# Side-chain changes at the interface of a hemerythrin minibinder

The target was hemerythrin from Hydrogenophilaceae.

Target sequence: MANDKSGFTPLEWRPQLAVGHEKIDKDHKRLIELINEVQSLFVTHASMGVLTLALDALHDYTRDHFAREESVMRKIDYPHFHKHAQAHETLVRRLNDLTEKILLAHSQQTSADSLPKENKEALLQLLRDWLIHHVIQEDLKMRDYLLGAAV

Starting binder sequence: DEEEEEEKEERRRRRRRLIRRFRRLLARLARGGDDDDERARLAAELRKAVSELIPAFLARRRAYLREYRRRR

Predicted structure:
């Protein structure tokens, strides 16, 4: 039985996810690593402190990544900039709300063992859905415009 | 300005101190070798460190979202 306790397999980088911008593609690879790290913490019974630090790192990197994407979109005059930036804001807000709910609900208990399974699954599902939706449906739309700008 | 930059740097220093304290306590507890009473005291100190980390993390996230919305 090769079951993990989270029910999720690690995310994998695939060449089909490449947008064609060196820094953005590097960001996406790093985000996959950070999400997998958070997932692994639920398997290893990490403390709430370790989980908080991992989420802090993920949030910081996401903020920096979105700023880099929006800078690129402005530079190439990307026609769907507003919709894309709105998707960024929505994802940041949803991530903040869920992590706040999870961390505040357990601040008095402080044991990593007390985190409810449902909250772990909701957070991991949000992170995985966010990455897949963001990259596949929004970031890949930039590919043709990035190639045109380089011409 | 200089006052805003000094406040940002002080918050970063405080955050780094909290993280270092948390990591030191975690490493000490994980290493073992302490008797049961000392391990209980270390675990209590670790819970207190976590109770300080969580609000600092959440405050940073709320501040970021407010800043992001202003830039729109």
């Amino acid at each position: 039985m090769a079951n993990d306790k989270s029910g999720f397999t690690p995310l994998e980088w695939r060449p089909q996810l490449a947008v064609g911008h060196e820094k953005i593609d590097k960001d996406h690879k790093r985000l996959i690593e950070l999400i997998n790290e958070v997932q692994s913490l639920f398997v290893t019974h990490a403390s709430m402190g370790v989980l908080t630090l991992a989420l802090d790192a993920l949030h910081d990197y996401t903020r920096d990544h979105f700023a880099r994407e929006e800078s690129v979109m402005r530079k190439i005059d990307y026609p769907h900039f507003h919709k894309h930036a709105q998707a960024h804001e929505t994802l940041v807000r949803r991530l903040n709300d869920l992590t706040e709910k999870i961390l505040l609900a357990h601040s008095q208990q402080t044991s990593a063992d007390s985190l409810p399974k449902e909250n772990k699954e909701a957070l991991l599902q949000l992170l995985r859905d966010w990455l897949i939706h963001h990259v596949i449906q929004e970031d890949l739309k930039m590919r043709d415009y990035l190639l045109g700008a380089a011409v | 300005d200089e006052e805003e930059e000094e406040e940002k740097e002080e918050r970063r220093r405080r955050r780094r101190r909290l993280i270092r304290r948390f990591r030191r306590l975690l490493a000490r507890l994980a290493r073992g070798g302490d008797d049961d009473d000392e391990r209980a005291r270390l675990a209590a100190e670790l819970r207190k460190a976590v109770s300080e980390l969580i609000p600092a993390f959440l405050a940073r996230r709320r501040a970021y979202l407010r800043e992001y919305r202003r830039r729109r």

All structures and binding outcomes described here were computational predictions, and none was measured experimentally.

## The second helix and the C-terminal tail

The first mutant combined F57L and L65F in the binder's second helix. F57 had rested against target T52, L55, D56, H59 and L103, and L65 against target R93. The pair ranked far lower than the starting design, which remained the baseline. No reliable bound arrangement emerged, and the loss could not be assigned to either mutation.

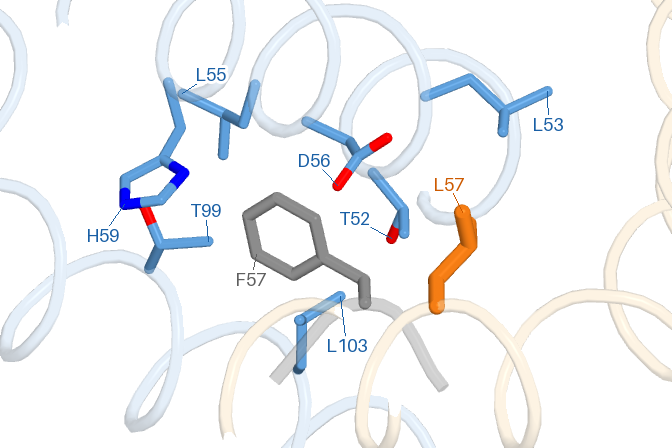
F57L is shown near target T52, L55, D56, H59 and L103, with the old side chain gray, the new one orange and target residues blue. Here and below, any dashes link polar atoms that lie close in one sampled model; some don't hold up in repeat predictions, and the text doesn't count them.

R61V and Y68P were tested together. Binder R61 had formed salt bridges with target D56 and D60, while Y68 hydrogen-bonded to target E70 and the A85 backbone. The mutant was predicted to bind much more weakly and was dropped. Its placement was uncertain; lost polar contacts and a helix-disrupting proline were both plausible causes.

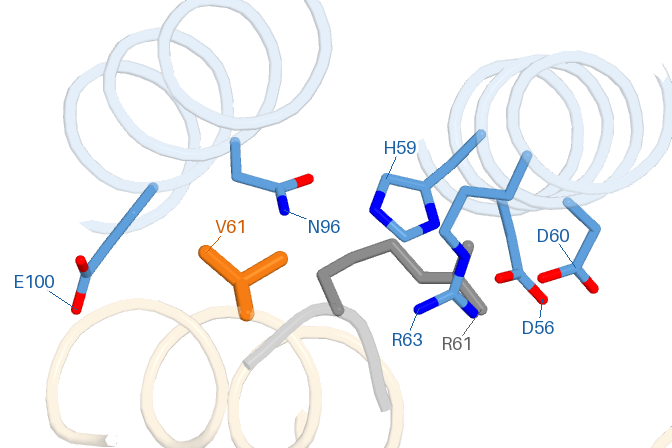
R61V is shown near target D56, H59, D60 and R63.

L65A shortened the binder side chain lying against target R93. This was computed to be strongly unfavorable and was not retained. The complex could not be modelled with confidence, suggesting that alanine was too small to cover the nonpolar stem of the arginine.

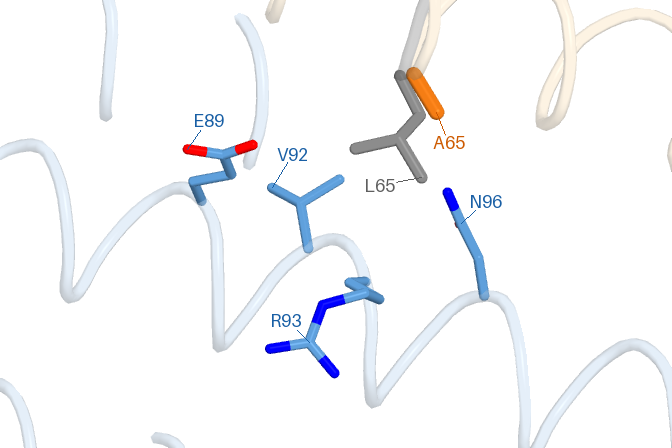
L65A is shown near target E89, V92 and R93.

R72M removed the salt bridge between the binder's C-terminal residue and target E89. Predicted affinity was essentially unchanged, and the baseline stood. Methionine only grazed target A85, while binder L65 gained contact with E89. The terminal salt bridge seemed dispensable, perhaps because binder R69 also paired with E89.

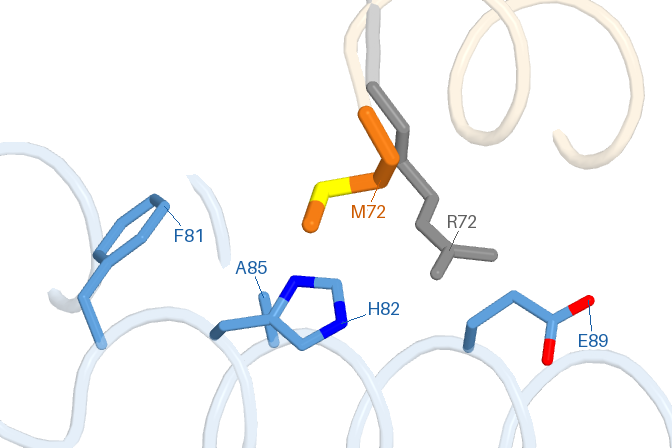
R72M is shown near target A85 and E89.

## Contacts across both helices

F22Y added a hydroxyl to a ring in the binder's first helix that sat against target G49, V50 and L53. The mutation was expected to reduce affinity and was discarded. No dependable binding geometry was obtained, possibly because this nonpolar patch offered the hydroxyl no partner.

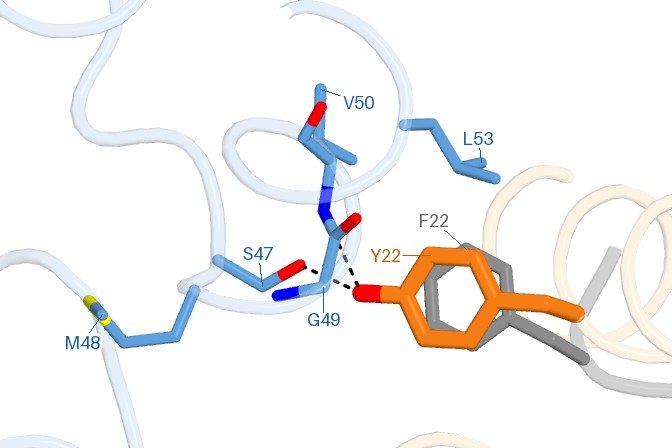
F22Y is shown near target G49, V50 and L53.

Another mutant paired R61W with Y64D. Besides its salt bridges, binder R61 had touched target H59 and lain close to the similarly charged R63; Y64 had contacted target R63 and V92. The mutant ranked higher and became the baseline. W61 lay against target L55, D56, H59 and L103, hydrogen-bonded to D56 and kept the backbone hydrogen bond to N96. Binder F57 gave up L55, H59 and L103 and gained target L53. D64 formed a salt bridge with target R63, despite the nearby negative charge of D60. Broader packing and better charge pairing may both have helped, but this mutant could not separate them.

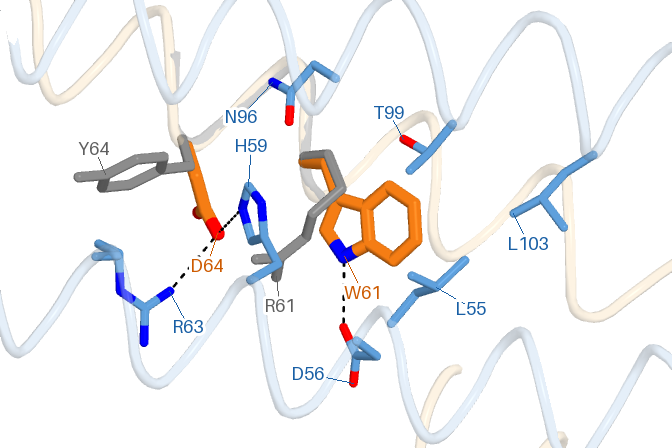
R61W and Y64D are shown near target L55, D56, H59, R63 and L103.

L65F was then combined with Y68N. In the new baseline, binder L65 touched target V92 and R93, and Y68 engaged target E70, A85 and E89. The combination was computed to be highly unfavorable and was set aside. It gave no trustworthy complex. Asparagine may have been too short to replace tyrosine, although the mutations were confounded.

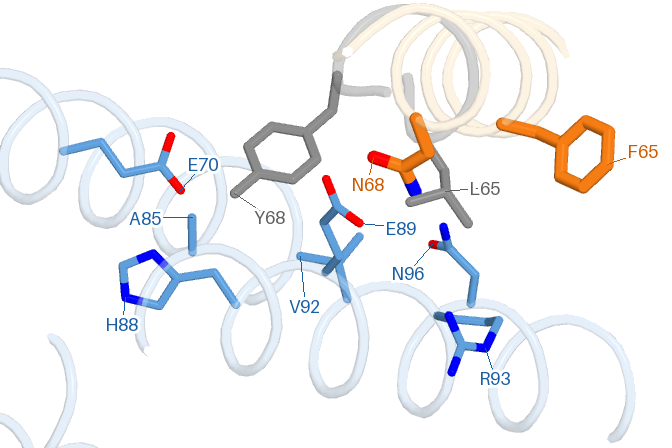
L65F and Y68N are shown near target E70, E89, V92 and R93.

R23W and V50L enlarged a side chain on each binder helix. R23 had only brushed target L53, whereas V50 sat on target M48 and G49. Weaker binding was predicted, so neither was kept. W23 settled against target L53 and L50 reached target T52, but binder I54 lost its own contact with T52. Crowding was a possible explanation, though neither mutation was tested alone.

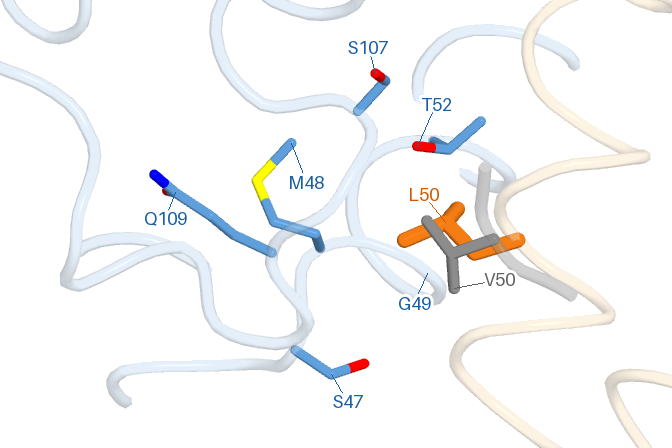
V50L is shown near target M48, G49 and T52.

## The two ends of the binder and position 54

L65F was next made alone, replacing the binder leucine beside target V92 and R93. It was expected to enhance affinity and entered the baseline. The ring kept both neighbors and extended to target E89, although binder R15 lost its salt bridge to target D56 and Y68 its hydrogen bond to the A85 backbone. Together with L65A, this suggested that the site rewarded a large nonpolar surface. It also implicated Y68N in the earlier double mutant built on the same baseline.

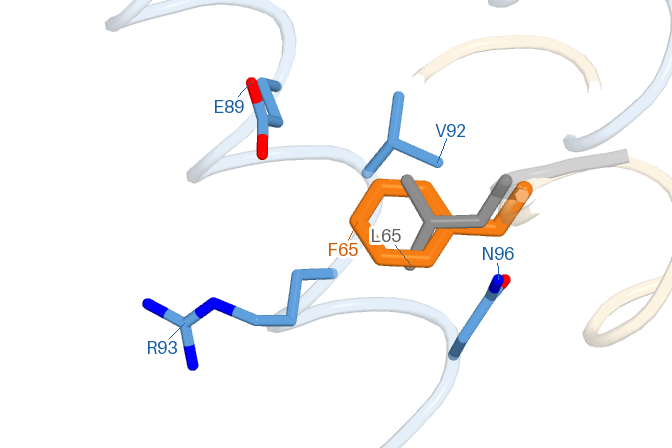
L65F is shown near target E89, V92 and R93.

E3A altered a residue near the binder's N-terminus that had no persistent contact with the target. The ranking hardly moved, and the mutation was not adopted. Alanine likewise stayed clear of the target, consistent with a position outside the interface.

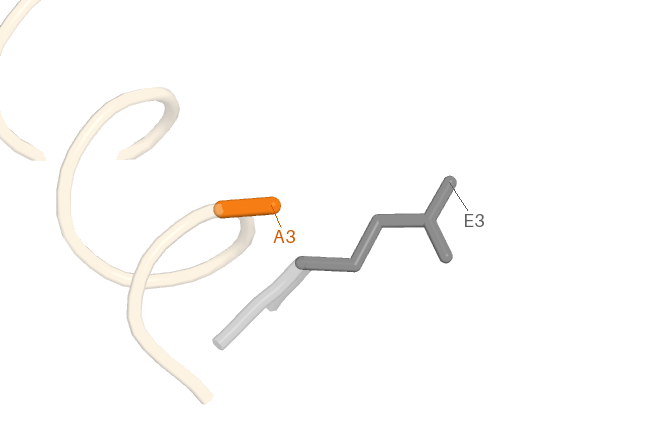
E3A is shown, with no target residue close enough to be drawn.

Y68E replaced the binder tyrosine that hydrogen-bonded to target E70 and leaned on E89. A large drop in affinity was predicted, and tyrosine stayed. The binding mode was unresolved; the mutation removed the ring and probably introduced repulsion from both target glutamates.

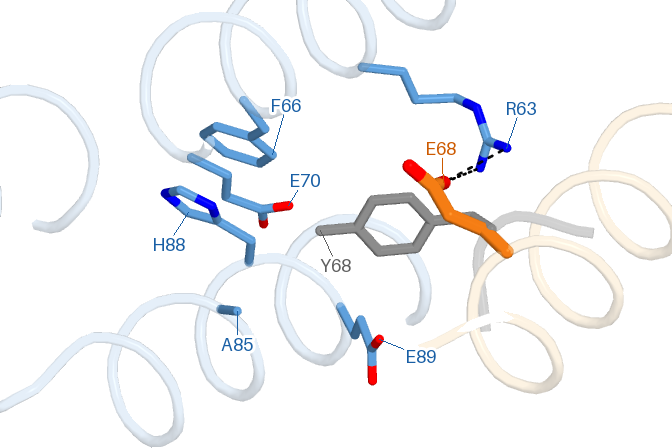
Y68E is shown near target R63, E70 and E89.

I54L changed the branching of a binder residue nestled against target T52, L103 and S107. This mutant ranked far below the baseline and was rejected. No convincing complex was found. Because the two side chains are similar in size and hydrophobicity, the site probably depended on isoleucine's shape.

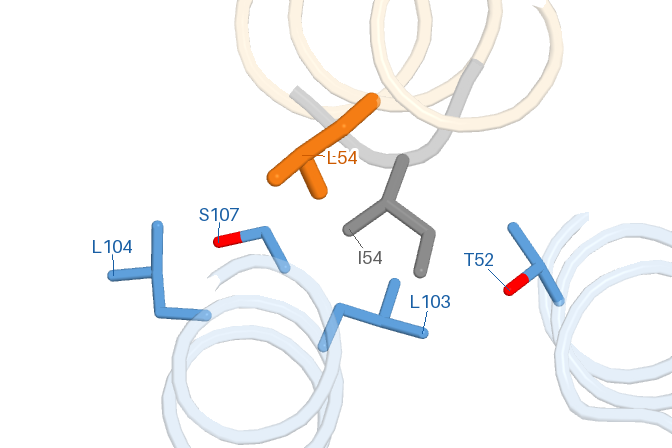
I54L is shown near target T52, L103 and S107.

Y68H put a smaller aromatic ring in place of the binder tyrosine touching target E70 and E89. It was predicted to bind far more weakly, leaving the baseline unchanged. Histidine nevertheless preserved both interactions. Binder R72 lost a hydrogen bond to the target A85 backbone and R15 regained target D56, but these shifts did not explain so large a decline.

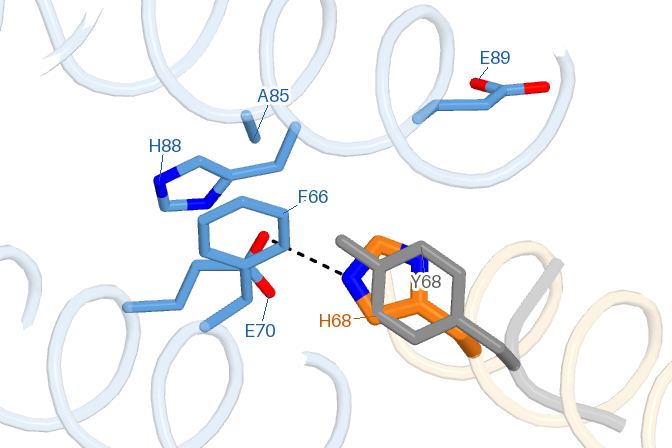
Y68H is shown near target E70, A85 and E89.

## The charged surface around target D60 and R63

D64Y restored the binder's original tyrosine in place of the aspartate paired with target R63. The reversion ranked lower, so D64 was retained. Tyrosine still touched R63 but could form no salt bridge, suggesting that the charge pair outweighed any repulsion from target D60 and had contributed to the earlier gain.

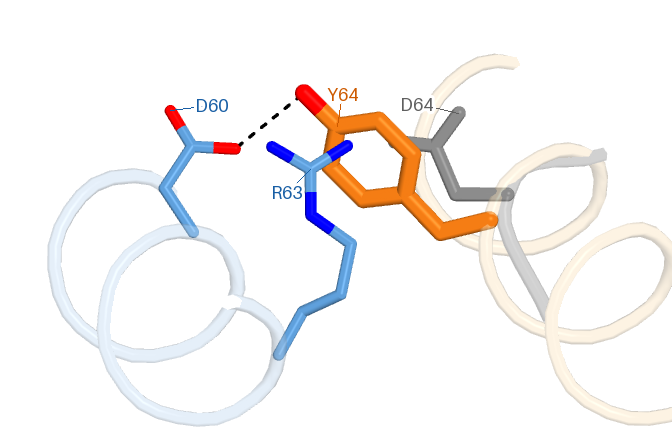
D64Y is shown near target D60 and R63.

Y68R introduced a positive charge where the binder tyrosine met target E70 and E89. It was computed to be very unfavorable and was not pursued. No well-defined complex resulted, despite the acidic neighbors. Across the substitutions at this position, tyrosine's size and shape appeared to matter more than charge or hydrogen bonding alone.

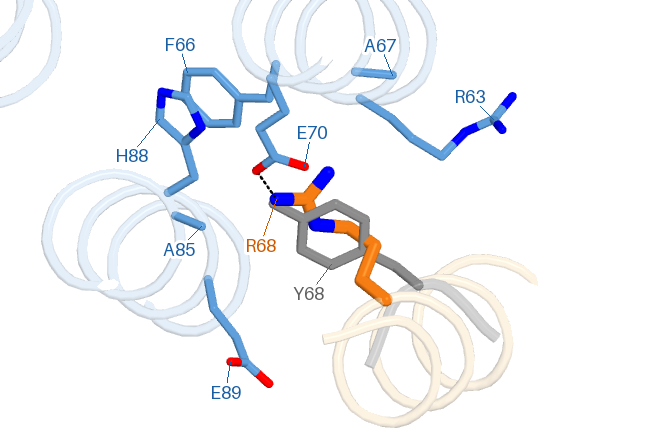
Y68R is shown near target R63, E70 and E89.

R60K exchanged the binder arginine that bridged target D56 and D60, close to target R63. The mutant was predicted to bind more tightly and became the baseline. Lysine kept both salt bridges and also packed against D56, while remaining near R63. Binder L53 gained contact with target G49 and L53, and binder W61 with target T52. The slimmer side chain may have let the helix sit closer.

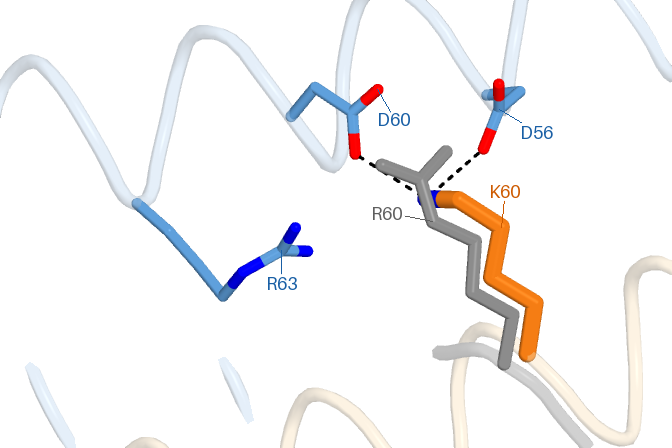
R60K is shown near target D56, D60 and R63.

W61Q replaced the binder tryptophan spanning target T52, L55, D56, H59, T99 and L103. The change was expected to reduce affinity, and W61 was kept. Glutamine hydrogen-bonded to target D56, D60 and R63 but packed only against H59, and binder F57 returned to target L55 and L103. The added hydrogen bonds apparently could not compensate for the ring's broad coverage.

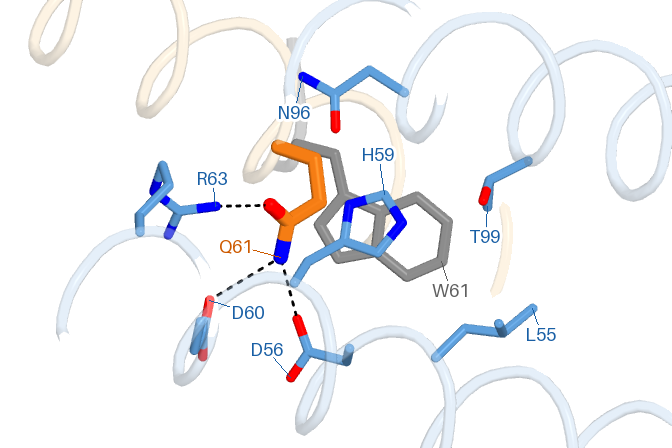
W61Q is shown near target D56, H59, D60 and R63.

## The interface as a whole

The best design carried R60K, R61W, Y64D and L65F. It ranked far higher than the starting design, and its interface was modelled with confidence.

Final binder sequence: DEEEEEEKEERRRRRRRLIRRFRRLLARLARGGDDDDERARLAAELRKAVSELIPAFLAKWRADFREYRRRR

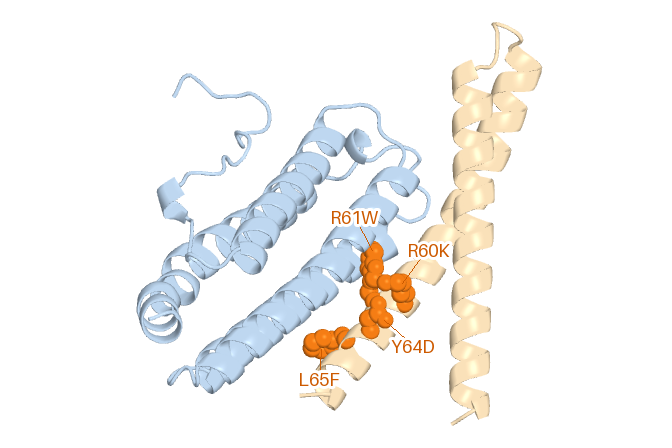
The final complex is shown with the target pale blue, the binder pale orange and the side chains that differ from the start as orange spheres.

The predictions favored an interface carried mainly by large, well-fitted side chains on the binder's second helix. These were tryptophan at 61 against target L55, H59 and L103; phenylalanine at 65 against target E89, V92 and R93; and isoleucine at 54 against target T52 and L103. Tyrosine was preferred at 68, where it ultimately packed against target R63, E89 and V92 without the E70 hydrogen bond. On the first helix, phenylalanine at 22 suited target G49, V50 and L53. Binder V50 and F57 added packing, but were never mutated alone.

Charge was favored where it had a specific partner: lysine at binder position 60 for target D56 and D60, and aspartate at 64 for target R63. Binder positions 3 and 72 tolerated the substitutions tried. The predictions argued against shrinking 65, trading the ring at 61 for a smaller polar group, adding a hydroxyl at 22, changing the branching at 54, or replacing Y68, even with a residue that preserved its contacts.